# A minibinder against a DUF7674 domain-containing protein

The target is a DUF7674 domain-containing protein.

Target sequence: MYKYKEAINILINNFSELRKVYEENIDDYEDLPYVFYESVFVKFILDKANCYDEEKLKTIFIFVEDMFTNGDEETKNLIGVAIIESLYYEEDSKTKEILLKYFGKLTKKSFEDCSPKQM

Starting binder: SKQAIVDLMMRSYPAKFYLIDGYLALQEKFRALKRAGKGESPEGRETAQQIADAKKVILMYIAAQRQ

The two are predicted to dock like this:
Amino acid sequence: MYKYKEAINILINNFSELRKVYEENIDDYEDLPYVFYESVFVKFILDKANCYDEEKLKTIFIFVEDMFTNGDEETKNLIGVAIIESLYYEEDSKTKEILLKYFGKLTKKSFEDCSPKQM
Amino acid sequence: SKQAIVDLMMRSYPAKFYLIDGYLALQEKFRALKRAGKGESPEGRETAQQIADAKKVILMYIAAQRQ
Repeated sequence: MYKYKEAINILINNFSELRKVYEENIDDYEDLPYVFYESVFVKFILDKANCYDEEKLKTIFIFVEDMFTNGDEETKNLIGVAIIESLYYEEDSKTKEILLKYFGKLTKKSFEDCSPKQM
Repeated sequence: SKQAIVDLMMRSYPAKFYLIDGYLALQEKFRALKRAGKGESPEGRETAQQIADAKKVILMYIAAQRQ
């Protein structure tokens, strides 16, 4: 089971490209997995969508689904609030359309649940 | 009223984007102050306190369930 306290290490171990950003900016992100996921990982996802990196997008959303499946409750909340809600509010509908193709079942449900009743 | 408008904005655009953007802007401001030799100046100490306060607010937001 993935633990929230380990979430940054889990992410970097799965996407080693992000290690340098973390290490060079450790004052920004240390002990703040939510900030790292919302500001760094979401940007990484959007960058891969913008360059049409289908293999990486598949890997990303397998990881996201795995975190939903095997994360503790705090980790599940991290994924939903930091990643999925950020993608829901992405203004570029083309980017969202691309990303939706790679959503796993739990990810898709979380995305649909972002719709506020009073929008 | 101003409070009603603010409440509507927070429901329409989640507060987390303001909190995190503000926190990261404070971190960048503090790095610039340190590079200028002003990390221990009154402005530097105020910025460091604002960073600490912003971290507390972000942690409280994360501890609460998503709205």

Every structure and effect here is computed rather than measured, with each outcome drawn from a comparison of predicted interfaces.

## Around target L32

We begin with K55->V, in helix 3 of the binder, and it ranks far worse than our reference, the starting design. The lysine lies against target L32; with valine, the binder can no longer be placed reliably. Perhaps this binder depends on lysine's flexible reach or on its charge, and valine offers neither.

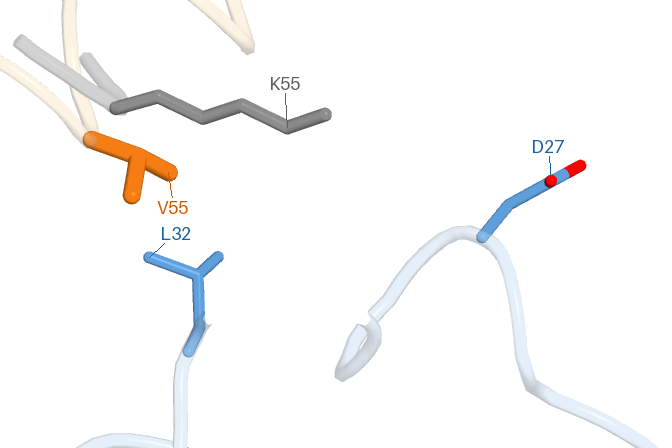
K55->V laid onto the reference pose near target D27 and L32, with the old side chain gray, the new one orange and target residues blue. Only one of the repeated predictions is pictured each time, with dashes for its possible hydrogen bonds; the text counts only contacts that most of the models share.

Y23->W, in binder helix 2, is predicted to be harmless. The tyrosine hydrogen-bonds to the backbone of target D27 and D28 and rests against D28, L32 and V35. Tryptophan keeps all of this except the D27 bond, though binder L59 loses touch with target L32. Either ring seems able to cover this surface, and the reference keeps tyrosine.

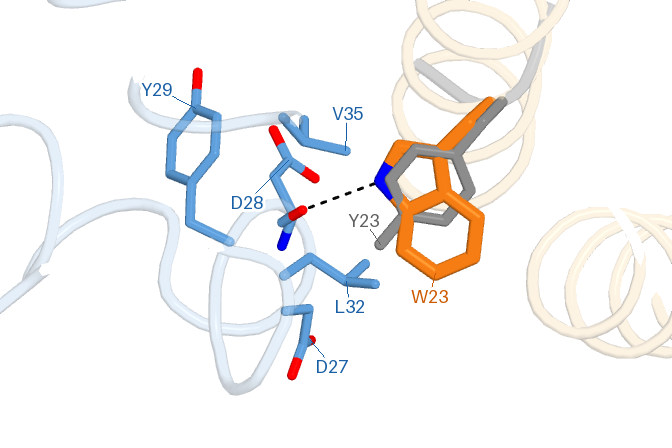
Y23->W among target D27, D28, Y29, L32 and V35.

## The patch around target E38 and E85

With F17->L, the ranking hardly moves. Phenylalanine spreads over target E38, S86 and Y89, whereas leucine only grazes E38. Binder P14 and K16 lose some packing too, but binder Y13, L24 and Q65 pick up target S86, V35 and V81 respectively, which may compensate.

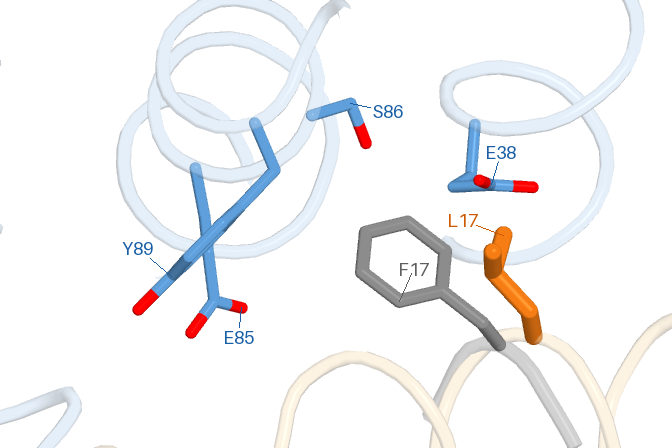
F17->L beside target E38, E85, S86 and Y89.

Now a double mutant, K16->R/R31->K, which ranks about level with the reference. Binder K16 forms a salt bridge with target E85 and a hydrogen bond to the V81 backbone; arginine keeps both and also pairs with E38. At binder position 31, lysine preserves the salt bridge to target D28 and adds a hydrogen bond to N25. Packing against target Y34 and Y89 is lost, possibly offsetting these additions.

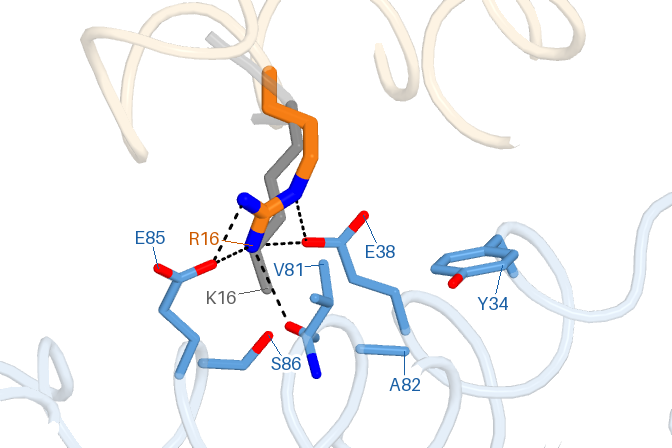
K16->R from the double mutant, with target Y34, E38, V81 and E85.

What about K16->S? Predicted affinity stays about the same. The short serine gives up the salt bridge to target E85, the bond to V81 and the contact with Y34, and finds no lasting partner. Exposed charges are already well satisfied by water, which may be why such a well-connected lysine contributes so little.

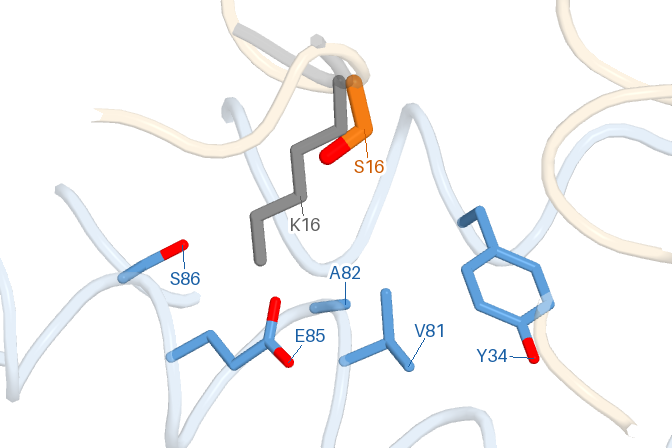
K16->S facing target Y34, V81 and E85.

K16->R on its own is also neutral in silico. Arginine bridges to target E38 and E85 and touches V81, this time without the backbone bond. So lysine, arginine and serine all serve about equally here, and our reference is still the starting design.

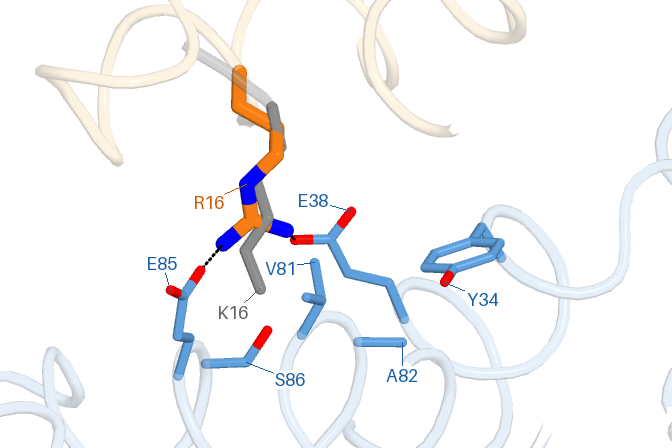
K16->R alone, with target Y34, E38, V81 and E85.

## The stretch from target D27 to L32

Back in helix 3, K55->F makes the modelled interaction much weaker. You might expect a ring to suit target L32, where the lysine rests, but the prediction settles on no dependable arrangement. As with valine, hydrophobicity appears to be no substitute for lysine in this version of the binder.

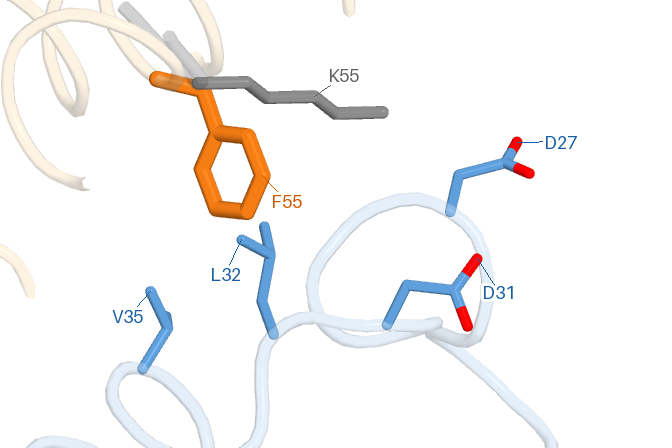
K55->F superimposed on the reference pose, with target D27, D31, L32 and V35.

R31->G ranks worse than the reference. Arginine makes a salt bridge with target D28, and with glycine the binder's placement becomes uncertain. Losing the charge pair is a plausible cause, and glycine may loosen helix 2 as well.

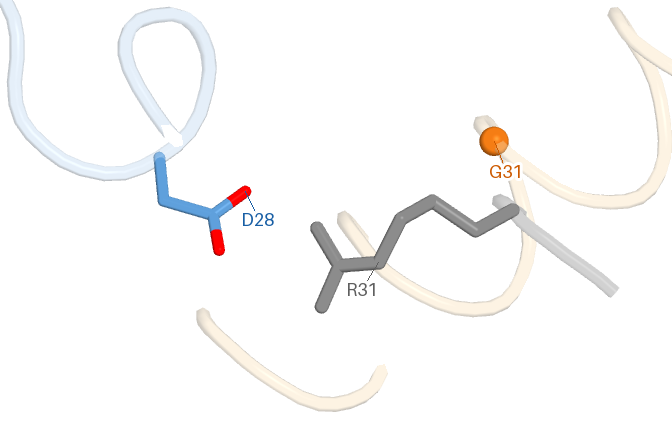
R31->G opposite target D28.

At the same position, R31->Y underperforms in silico by a wide margin. Again there is no trustworthy pose to inspect. Tyrosine has bulk but no positive charge for target D28, and since lysine is tolerated in the double mutant, charge looks like the relevant property.

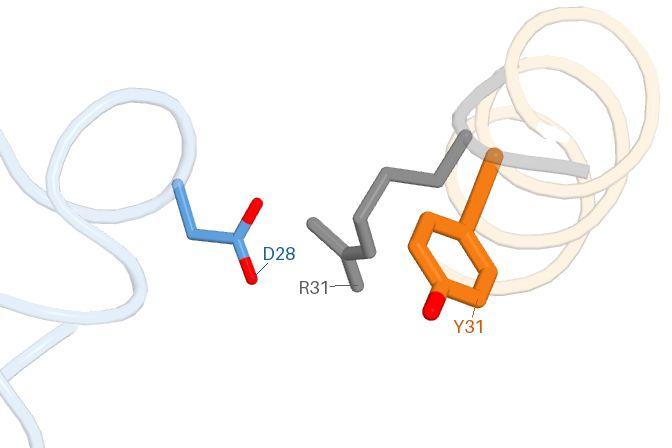
R31->Y laid onto the reference pose beside target D28.

One helical turn away, Q27->M leaves predicted affinity essentially unchanged. Glutamine hydrogen-bonds to the backbone of target D27 and touches D28; methionine simply lies against both. Binder I58 and L59 also lose their contacts with target V35 and L32. The glutamine's hydrogen bond seems dispensable when a side chain of similar length fills the space.

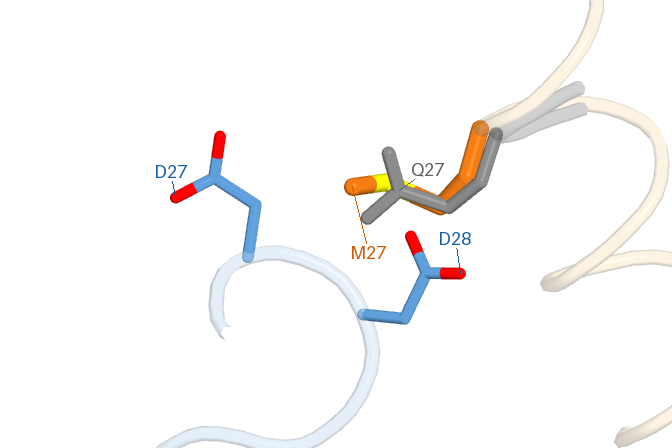
Q27->M next to target D27 and D28.

L24->M is predicted to be harmful. Leucine sits against target D28, and the mutant cannot be positioned with confidence, so there are no new contacts to explain the result. Leucine's branched, less flexible shape may simply fit better. No mutation so far is carried forward.

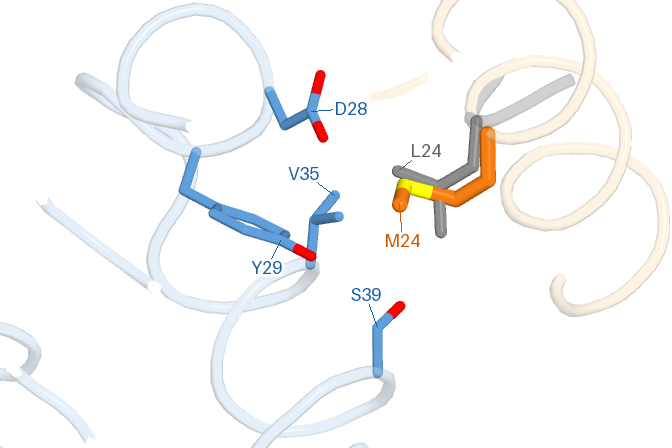
L24->M with target D28, Y29, V35 and S39.

## Binder positions 17 and 56

Next comes F17->K/K56->E, and the modelled interaction gets much stronger. Where phenylalanine covers target E38, S86 and Y89, lysine merely brushes E38, and binder position 56 has no persistent contact before or after. Binder Y13 settles against target E85 and S86, and binder L24 against target V35, while P14 and K16 of the binder shed some packing.

Much the same rearrangement follows F17->L without benefit, so the contacts don't explain the gain. A better charge distribution might, with lysine near an acidic patch, but we cannot credit either mutation alone. Both go into the new reference.

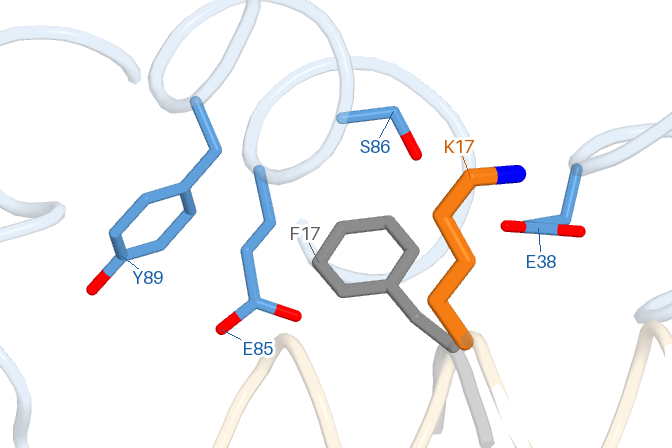
F17->K from the double mutant, with target E38, E85, S86 and Y89.

## Target Y34, D28 and E74

Against this reference, Y61->D ranks far worse. The binder's tyrosine now lies on target Y34 and V81, and aspartate holds on to neither. Binder K16 also loses a hydrogen bond to target Y34. The likely cost is an uncovered hydrophobic patch, perhaps compounded by a negative charge near an acidic surface.

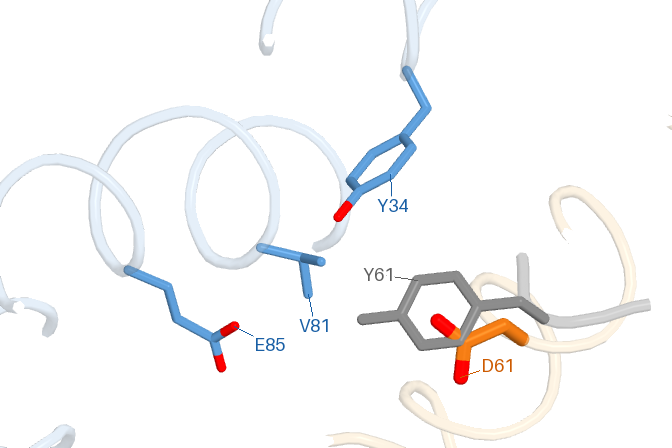
Y61->D near target Y34, V81 and E85.

With R31->T, predicted affinity is lower. The salt bridge to target D28 disappears, threonine makes no stable contact in its place, and the other contacts stay as they are. That gives us cleaner evidence that this charge pair matters.

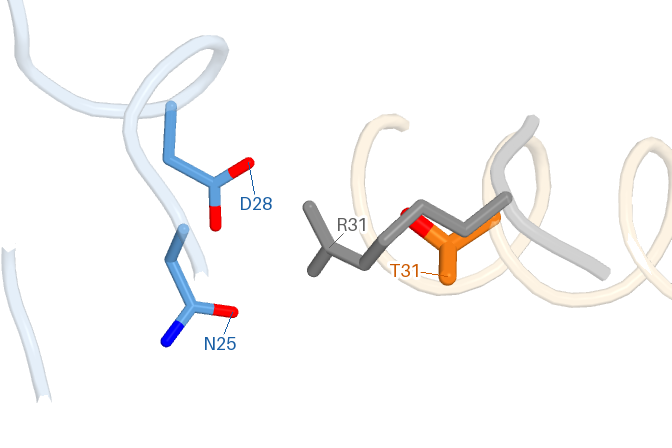
R31->T with target N25 and D28.

R66->H, near the binder's C-terminus, outperforms the reference in silico. Histidine gives up arginine's salt bridge to target E74, but stays against that residue and also meets target Y4. Elsewhere, binder I20 gains target E38 and binder I58 loses target L32. A compact ring beside a tyrosine may be worth more here than an exposed charge pair. H66 joins the reference.

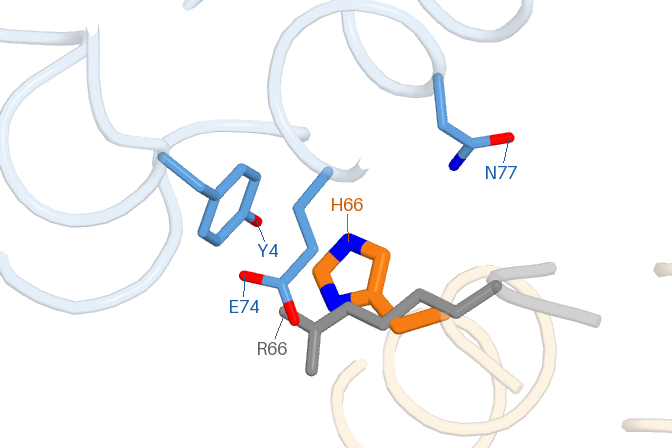
R66->H among target Y4, E74 and N77.

## Target D31 to Y34 and its surroundings

I62->Q is predicted to be helpful. Isoleucine touches only target Y34. Glutamine lies along L32, P33 and Y34 and hydrogen-bonds to the backbone of D31 and Y34. Its amide can both donate and accept, which probably suits the exposed backbone where this loop enters a helix.

Other contacts shift too: binder Y23 and K55 bond to the backbone of target D27, and K55 gives up a salt bridge with target D31. Binder D21 also no longer sits close to the like-charged target E38. We carry Q62 forward.

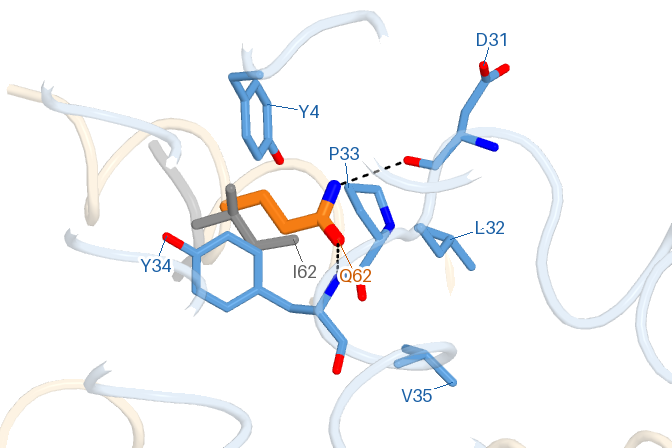
I62->Q with target Y4, D31, L32, P33, Y34 and V35.

On this reference we see K55->F again, and it ranks about the same. Phenylalanine loses lysine's bond to the target D27 backbone but keeps the contact with L32. Why is a mutation that is so costly in the starting design tolerated now? Possibly the interface has enough support elsewhere to depend less on this position. The reference keeps lysine.

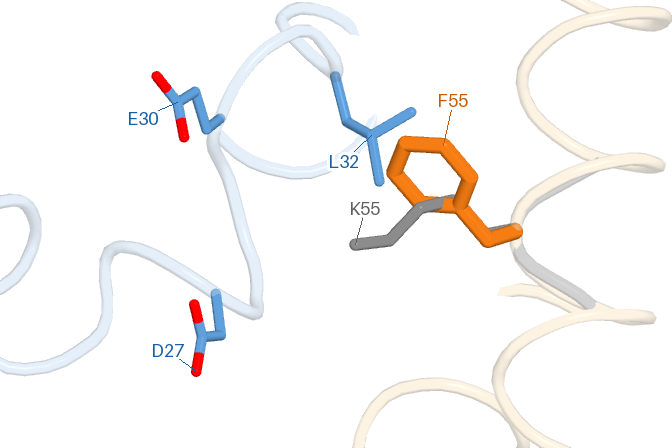
K55->F beside target D27, E30 and L32.

Repeating Y23->W makes no appreciable difference to the modelled interaction. Tryptophan again keeps the backbone bond to target D28 and drops the one to D27. It stays against D28 and L32 and adds V35, while binder K55 loses its contacts with target D27 and L32. The trade appears even, and tyrosine stays.

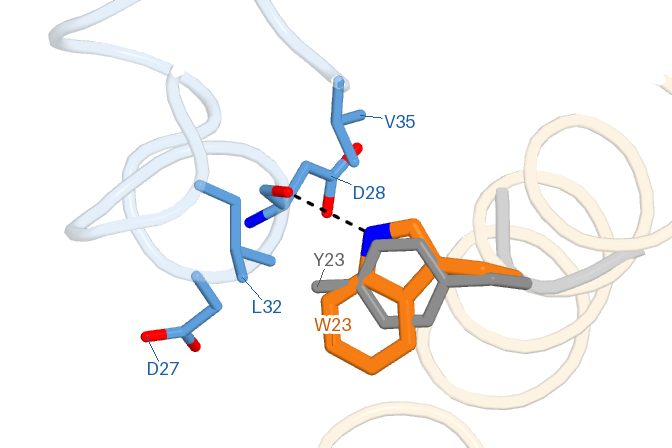
Y23->W with target D27, D28, L32 and V35.

Y61->R sends predicted affinity far lower and is not kept. Tyrosine rests on target Y34, whereas arginine only skims V81. The neighbouring binder Q62 loses its hold on target D31 and L32, and new hydrogen bonds from binder Q62 and Q65 to target Y4 and N77 apparently don't compensate. Since both a negative and a positive replacement rank far worse, the missing ring is the likeliest common cause.

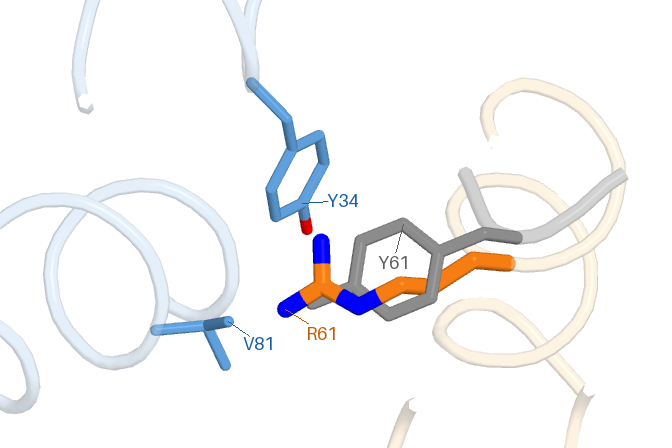
Y61->R facing target Y34 and V81.

## What this target wants from a binder

The best design overall carries F17->K/K56->E/I62->Q/R66->H. It ranks far better than the start, and its interface is predicted with confidence.

Final binder: SKQAIVDLMMRSYPAKKYLIDGYLALQEKFRALKRAGKGESPEGRETAQQIADAKEVILMYQAAQHQ

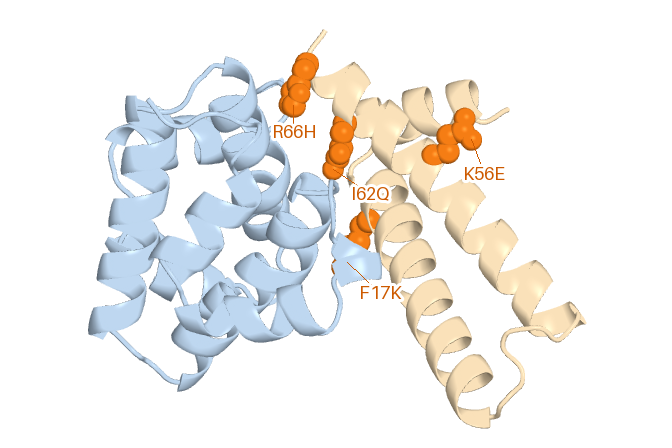
The final complex, with the target pale blue, the binder pale orange and the side chains of F17->K/K56->E/I62->Q/R66->H as orange spheres.

On binder helix 3, the predictions favor a cluster around target Y34: an aromatic ring at position 61, a glutamine at 62 that bonds to the backbone of target D31 and Y34, and a histidine at 66 against target Y4, Y34 and E74. Binder I58 and L59 cover target L32, and binder Q65 reaches target N77 and V81, though these positions are untested.

On binder helix 2, they favor a positive charge at 31 for target D28, and leucine at 24 against target D28, Y29 and V35. Binder position 23 accepts tyrosine or tryptophan, and 16 and 27 tolerate the replacements tried. Lysine at 17 and glutamate at 56 are favored together, with their separate contributions unknown.

The predictions argue against a charged residue in place of binder Y61, an uncharged one in place of R31, and methionine in place of L24. Lysine is the safer choice at binder position 55, where phenylalanine is tolerated only once the modelled interface is stronger.